A nanobody against a protein from plasmid pARN4

The surface our binder covers is mostly helical, with a short stretch of strand and some loop, and it mixes aromatic rings with many acidic side chains. It belongs to a protein, or possibly one domain of a protein, encoded by plasmid pARN4 of Sulfolobus islandicus.

Here is the target: MEKIEEEILLFLKGGIVKERYVIAHFVNKGIPKERIKEALEDLYFYGFILKRSIKRNVNVYLLTEKGKMEAKFLEESRRKARAKRIG

And here is the starting nanobody: QVQLVESGGGVVQTGDSLMLSCTVSGHISSILALGWFRQTPRKQREFVAAINFDIDRTIYGNSVKGRFTVSRDNAKNMVYLRMNSLKPEDTAVYFCAVEDLRRPSRLRRFEFDYWGQGTQVTVSS

A model of the two together, with the target as the first chain:
Amino acid sequence: MEKIEEEILLFLKGGIVKERYVIAHFVNKGIPKERIKEALEDLYFYGFILKRSIKRNVNVYLLTEKGKMEAKFLEESRRKARAKRIG
Amino acid sequence: QVQLVESGGGVVQTGDSLMLSCTVSGHISSILALGWFRQTPRKQREFVAAINFDIDRTIYGNSVKGRFTVSRDNAKNMVYLRMNSLKPEDTAVYFCAVEDLRRPSRLRRFEFDYWGQGTQVTVSS
């Protein structure tokens, strides 16, 4: 899994987010818009996220159960990596 | 083990349509996704399209988006690639490939485990 895909999963762990806010957040971190869209498309394709229309021209993303499990795995892996540096 | 056989390739003219088929056999329940790839005369393998077998979601390469459609017939264990508005640049050997469900949870885009032998598509100008 690419770094941007991991960051999107962790970002969505906080709940449902409008598409434009997901894009804006990662553009502000210096990631090209096309890379963010590609990552969202891949996460959708593999079943980690859902895309839902909440009204005309307003879409949101949220984690599936698979996506929540992966985000939890990623958090635990990062915690273990920090603990290993101390030990 | 999964076996894949492509069919439907041939010689067509610019602007024509063509439909490729991928017949899937073996351990079909282990398939996560099926993708179409092509090897162009420039010898670069290019991603064309894919379909997720669990949730029927699709994804397309930028060069074919809006012209190509991937679909699946679950009853026949076949996946189709319908190619419309064909161009000489679409000339390639087309392969179907599958991604195994039992791969490690770490997703890597376009890493497919089993490949067909390919079918030639030639688009005349």

Residues are numbered sequentially along each chain, without an antibody numbering scheme. Every structure, and every verdict on whether a replacement strengthens, weakens or maintains binding, comes from computation rather than measurement. Each design is built on, and compared with, the best one so far, which we call the template.

1. We begin with L107W, R108S and F110Y, all in CDR3, the third binding loop, and the modelled interface improves greatly. The starting nanobody cannot be placed reliably on the target, but this one can. Its Trp107 lies against the target's Met1, Tyr46 and Phe48, a nonpolar group well suited to a broad ring. The backbone of binder Ser108 hydrogen-bonds to target Tyr46, while binder Tyr110 rests on target Glu38 and hydrogen-bonds to it. We cannot divide the credit among the replacements, and all three enter the template.

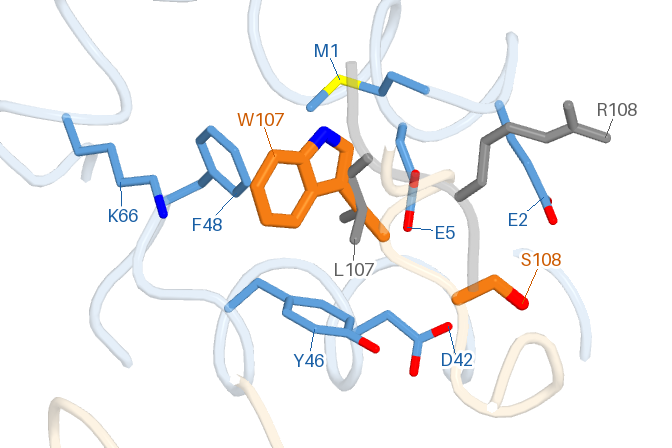
L107W and R108S, with old side chains in gray, new ones in orange, and target residues including Met1, Tyr46 and Phe48 in blue. Each close-up shows one of several predicted models, with close polar atoms joined by dashes; the text follows the consensus of the predictions, so the two can differ.

2. E99L with Y110N is predicted to be very damaging. In the template, binder Glu99 hydrogen-bonds to target Tyr46, and binder Tyr110 to target Glu38. Leucine has no polar group for the first bond, and asparagine may be too short for the second. No dependable binding mode remains, and either replacement could be responsible.

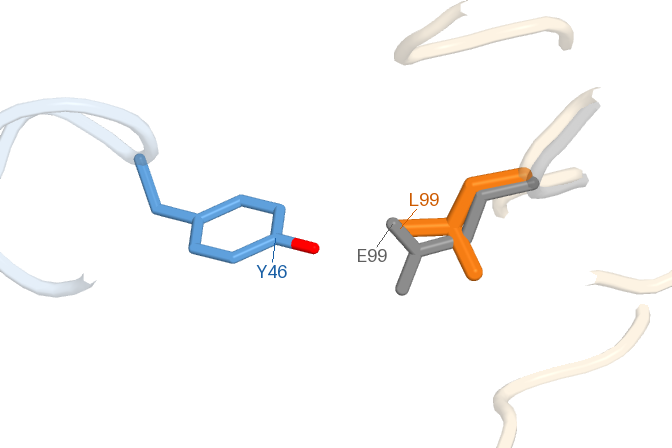
E99L beside target Tyr46, with the variant laid onto the template's pose.

3. In CDR2, I51S and I59T together underperform badly in silico. Binder Ile59 normally leans on target Glu41 and Phe45, while binder Ile51 only grazes that ring. With smaller, more polar side chains, the nanobody's placement becomes uncertain. Lost nonpolar cover for Phe45 is a plausible cause, as is a disturbance of the loop itself.

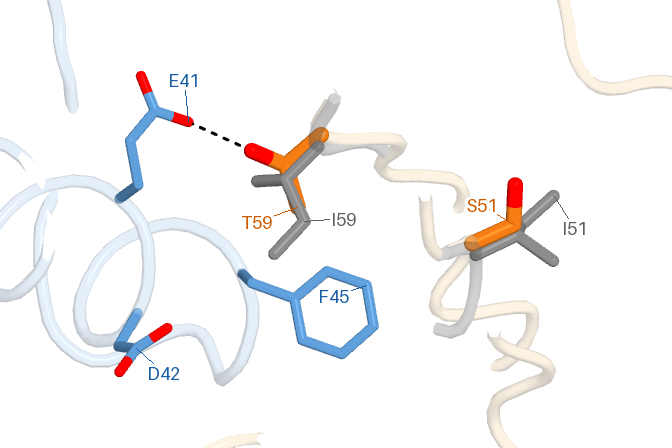
I59T and I51S with target Glu41, Asp42 and Phe45.

4. Next come A33S, W107L and S108R, and this design is far inferior by the score. Two replacements restore starting residues, removing the binder's ring from target Met1, Tyr46 and Phe48 and putting a long side chain where its backbone meets Tyr46. The other adds a hydroxyl where binder Ala33 touches target Phe45. Any of these might explain why no convincing complex emerges.

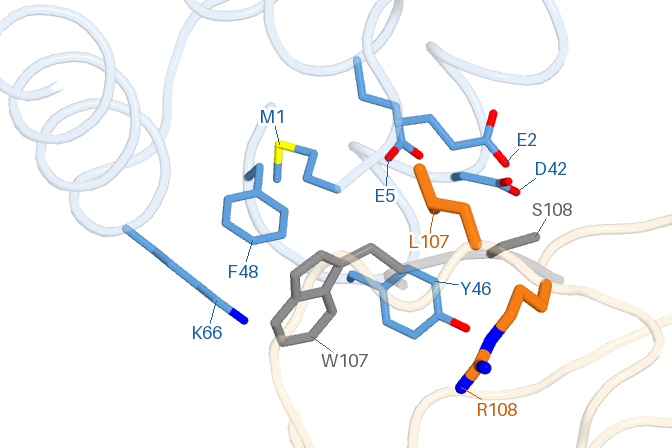
W107L and S108R laid onto the template's pose, near target Met1, Tyr46 and Phe48.

5. Y110K, on its own, is predicted to be tolerated. The binder gives up tyrosine's hydrogen bond and packing with target Glu38, and the lysine merely brushes target Glu2. Elsewhere, binder Arg109 gains contact with target Asp42, while binder Ile59 loses target Glu41. So the tyrosine appears dispensable, at least when a positive residue takes its place on this acidic surface. With nothing gained overall, the template keeps Tyr110.

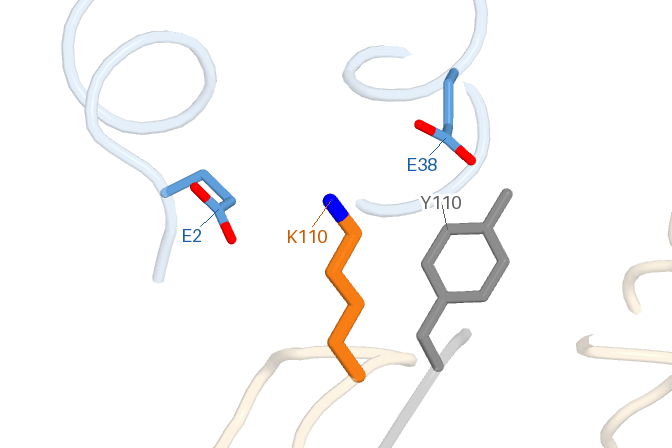
Y110K with target Glu2 and Glu38.

6. With L32V and S108G, the modelled interface deteriorates sharply. Binder Val32 still reaches target Tyr46, as leucine does. Binder Gly108, however, loses the backbone hydrogen bond to that tyrosine, and binder Tyr110 lets go of target Glu38. Glycine may leave CDR3 too flexible, although this pair cannot isolate its effect.

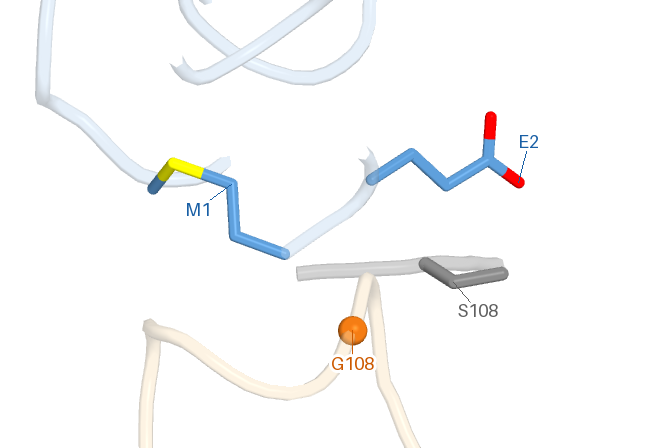
S108G near target Met1 and Glu2, with the old binder laid onto the new pose.

7. The combination N52W, I59S and R109K is expected to hurt a great deal. In the template, Asn52 lies against target Phe45 and hydrogen-bonds to its backbone, Ile59 covers the same residue, and Arg109 forms salt bridges with target Glu41 and Asp42. The variant has no trustworthy placement. Tryptophan may crowd the site, serine offers less packing, and lysine keeps the charge without arginine's broad bonding group, but we cannot separate these effects.

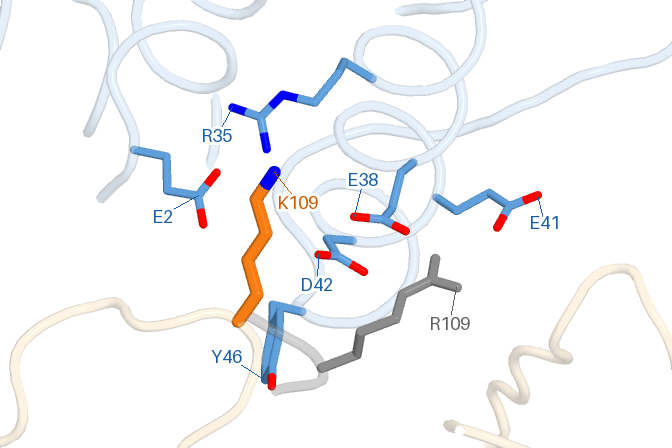
R109K laid onto the template's pose, among target residues including Glu38, Glu41 and Asp42.

8. Now take S108I alone, which underperforms in silico by a wide margin. The isoleucine does touch target Tyr46, but the backbone hydrogen bond is gone, and binder Tyr110 again parts from target Glu38. Both glycine and a bulkier residue now accompany the same losses, suggesting that serine supports a particular loop shape.

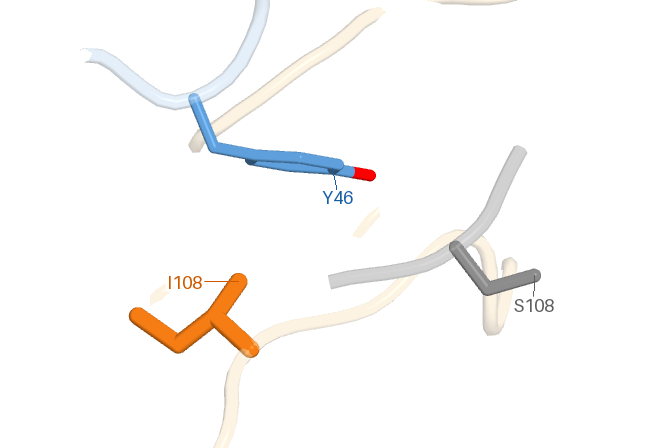
S108I beside target Tyr46, with the old binder laid onto the new pose.

9. E99Q is predicted to be advantageous. Glutamate and glutamine both lie against target Tyr46 and hydrogen-bond to it, so the contacts alone do not explain the gain. A reasonable inference is that the amide preserves the bond while removing a negative charge facing an acidic target. Gln99 joins the template.

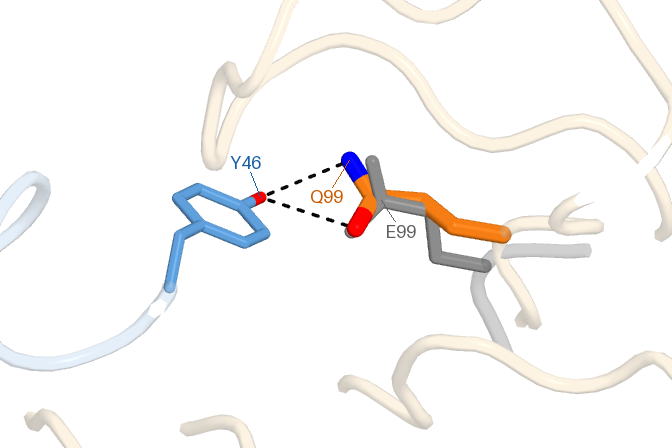
E99Q with target Tyr46.

10. For S108V, the result is far inferior by the score. Valine only skims target Tyr46, and the backbone hydrogen bond disappears. The effect spreads, too: binder Gln99 loses its packing against that tyrosine, and binder Tyr110 its packing against target Glu38. Like isoleucine, valine branches close to the backbone, which may distort the arrangement serine allows.

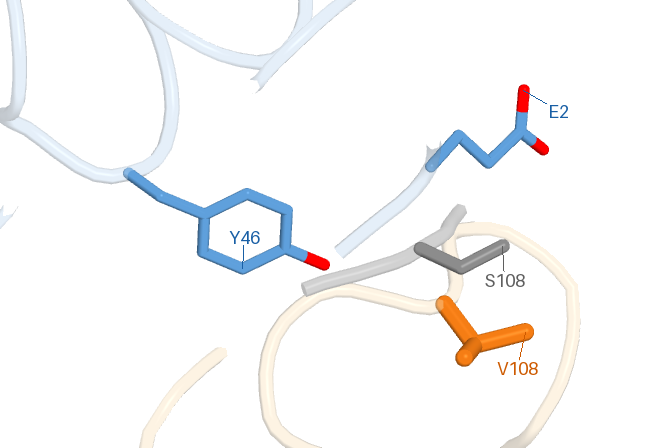
S108V with target Glu2 and Tyr46.

11. A33L, T58G and W107L together are predicted to be severely damaging, and leave no reliable complex to inspect. Leucine may be too large where binder Ala33 meets target Phe45, and a poor substitute for binder Trp107 against target Met1, Tyr46 and Phe48. Binder Thr58 hardly reaches Phe45, though glycine could loosen its loop. The individual costs remain unknown.

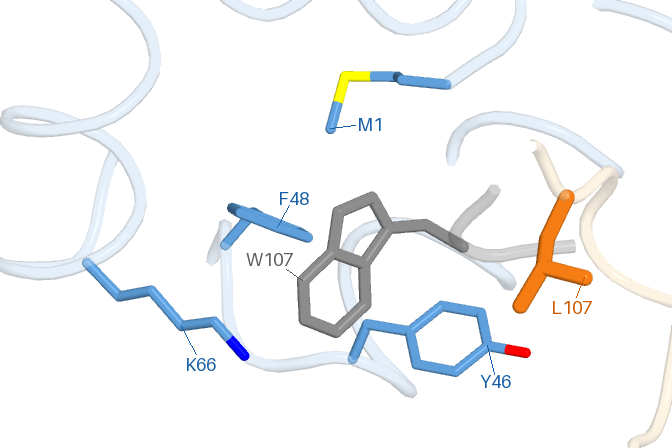
W107L laid onto the template's pose, with target Met1, Tyr46, Phe48 and Lys66.

12. With T58A, the modelled interface holds steady. Threonine and alanine both make only glancing contact with target Phe45, so the threonine hydroxyl seems to contribute little here. The template retains Thr58.

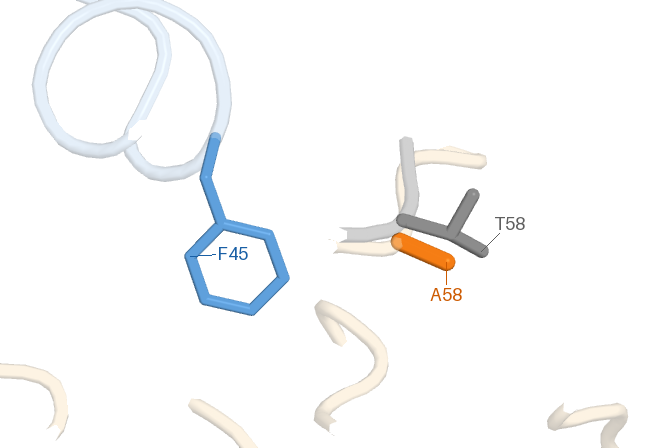
T58A beside target Phe45.

13. Consider L32E, R57H and R109L, which are expected to hurt substantially. The template's Leu32 rests on target Tyr46. Its Arg57 lies along target Tyr44 and Phe45, hydrogen-bonding to the backbone of Tyr44 and Ile49, and its Arg109 pairs with target Glu38, Glu41 and Asp42. The variant cannot be positioned with confidence. Removing two positive charges and adding a negative one probably suits this acidic surface poorly, though no single replacement can be blamed.

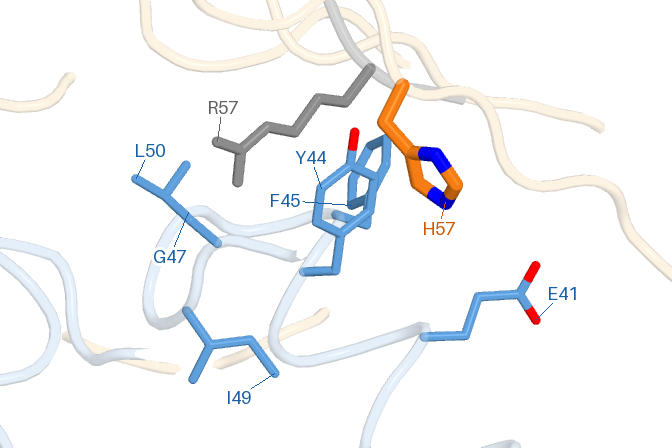
R57H among target residues including Tyr44, Phe45 and Ile49.

14. The design carrying F53W and W107Y outperforms the template in silico. Binder position 53 has no lasting target contact with either side chain. Binder Tyr107 keeps tryptophan's partners, target Met1, Tyr46 and Phe48, while binder Ser108 now touches target Glu2 and hydrogen-bonds to it. The smaller ring may let CDR3 settle differently, but an indirect effect of Trp53 is also possible. Both replacements are carried forward.

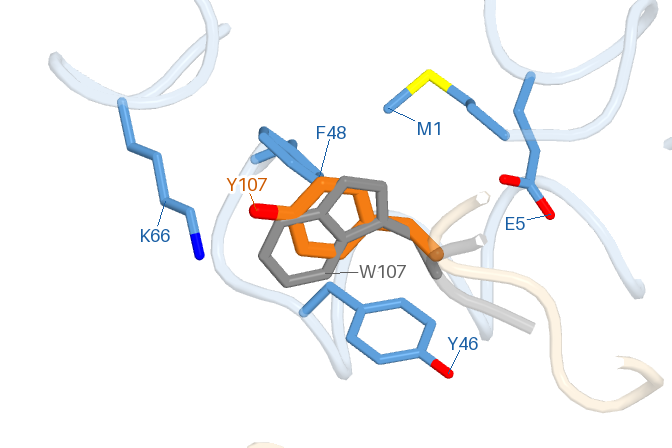
W107Y with target Met1, Glu5, Tyr46, Phe48 and Lys66.

15. Q99V is inferior by the score. Valine cannot make glutamine's hydrogen bond to target Tyr46 and scarcely reaches the ring. Binder Ala33 picks up contact with that tyrosine, while binder Arg109 loses its salt bridge to target Glu38. Being uncharged is apparently not enough at position 99; reach and a polar tip seem to matter too.

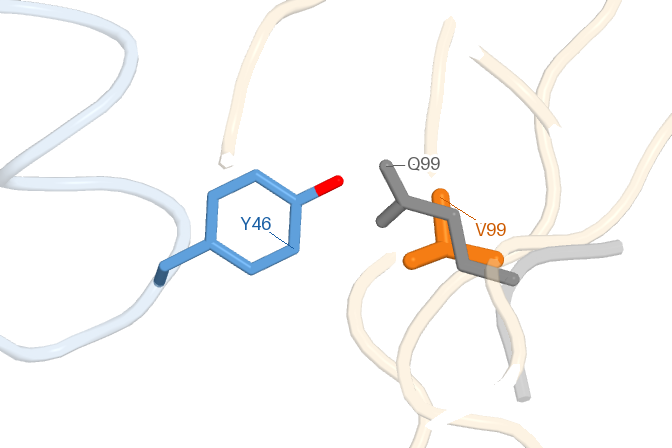
Q99V beside target Tyr46.

16. When A33S is made alone, the modelled interface deteriorates. Both alanine and serine sit against target Phe45, so no lost contact accounts for this. Perhaps the hydroxyl is shielded from water beside the ring without finding a bonding partner. The template keeps alanine.

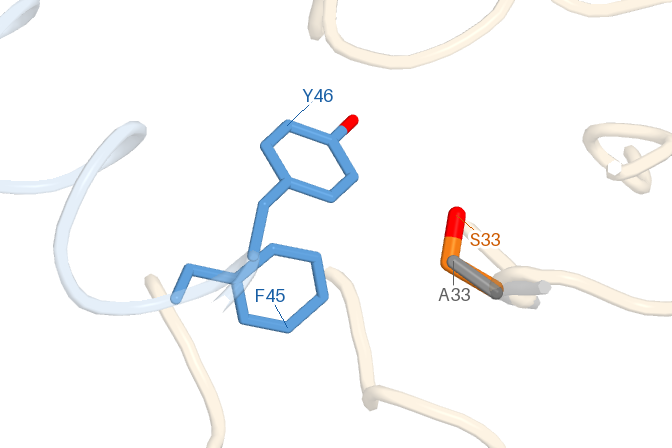
A33S with target Phe45 and Tyr46.

17. L101P, P104A and F112Y come out about level by the score. None of these binder positions has a steady target contact, before or after. Binder Ser108 does lose its hold on target Glu2, and binder Arg109 its salt bridge to target Glu38, which suggests those interactions are not decisive. The template is unchanged.

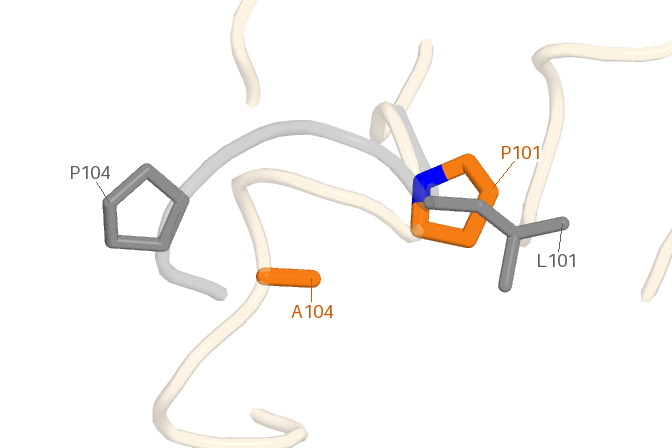
P104A and L101P, with the old binder laid onto the new pose and no target residue close enough to draw.

18. R57K paired with Y110S is expected to hurt. Binder Lys57 preserves arginine's packing against target Tyr44 and Phe45 and its hydrogen bond to the Tyr44 backbone. Binder Ser110 abandons target Glu38 and just grazes target Glu2, against which binder Ser108 no longer packs. Since lysine at 110 also loses Glu38 and is tolerated, that loss alone is an incomplete explanation. Serine's lack of length or charge may matter, or lysine may be an imperfect substitute at 57.

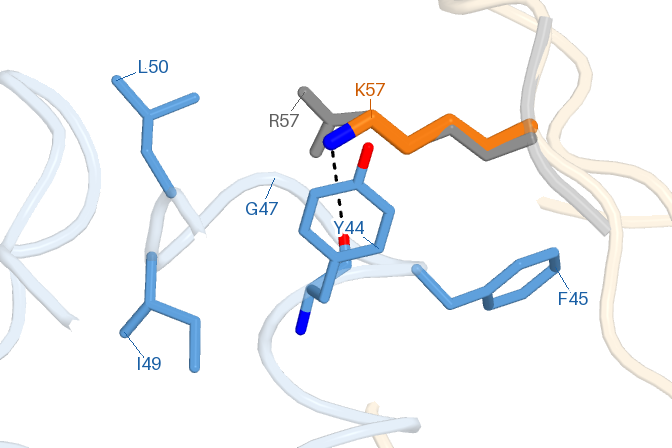
R57K among target residues including Tyr44, Phe45 and Ile49.

19. F112Y by itself is predicted to be neutral. Neither ring engages the target consistently. Binder Ser108 loses packing against target Glu2, and binder Arg109 its salt bridge with target Glu38, again at no evident cost. The template keeps Phe112.

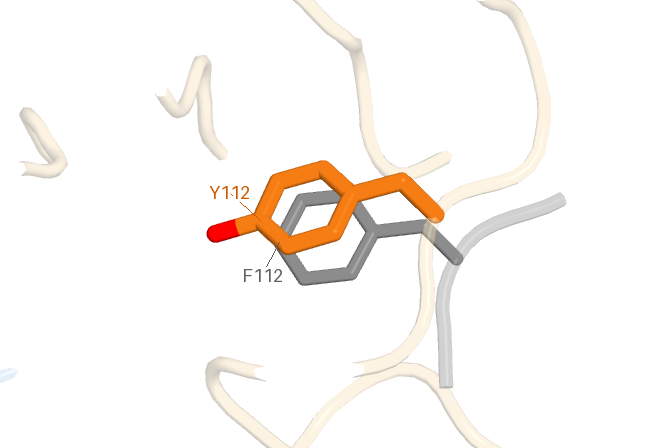
F112Y, with no target residue close enough to draw.

Our best overall is therefore design 14, which differs from the start by F53W, E99Q, L107Y, R108S and F110Y. It is far superior to the starting nanobody by the score, although confidence in its predicted interface is only moderate.

Here is its sequence: QVQLVESGGGVVQTGDSLMLSCTVSGHISSILALGWFRQTPRKQREFVAAINWDIDRTIYGNSVKGRFTVSRDNAKNMVYLRMNSLKPEDTAVYFCAVQDLRRPSRYSRYEFDYWGQGTQVTVSS

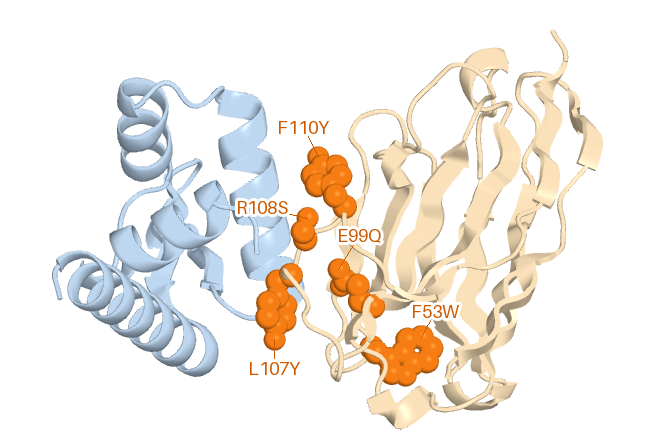
The whole final complex, with the target in pale blue, the binder in pale orange, and side chains that differ from the start as orange spheres.

So what does this target want? The predictions favor a binder that wraps the target's Phe45 and Tyr46. Around Phe45, the binder offers small Ala33 and Ala50, nonpolar Ile59, and Asn52 and Arg57, which also hydrogen-bond to the target backbone. Around Tyr46, it offers Leu32, a neutral hydrogen-bonding glutamine at 99, serine at 108 with its backbone bond, and an aromatic ring at 107 that also covers target Met1 and Phe48. Single replacements support the choices at 33, 99 and 108; the others rest on modelled contacts or combined changes.

Toward the target's Glu38, Glu41 and Asp42, the predictions appear to favor positive charge, supplied by binder Arg109 and, at Glu41, by framework Lys65. Binder position 110 accepts tyrosine or lysine, and positions 58 and 112 tolerate modest changes. Binder Glu111 sits near target Glu2, a possible repulsion that remains untested.

The predictions argue against branched nonpolar residues at binder position 108, valine at 99 and serine at 33. Less directly, they also argue against glycine at 108, leucine at 107, small polar residues at 59, and stripping positive charge from the face that meets this acidic target.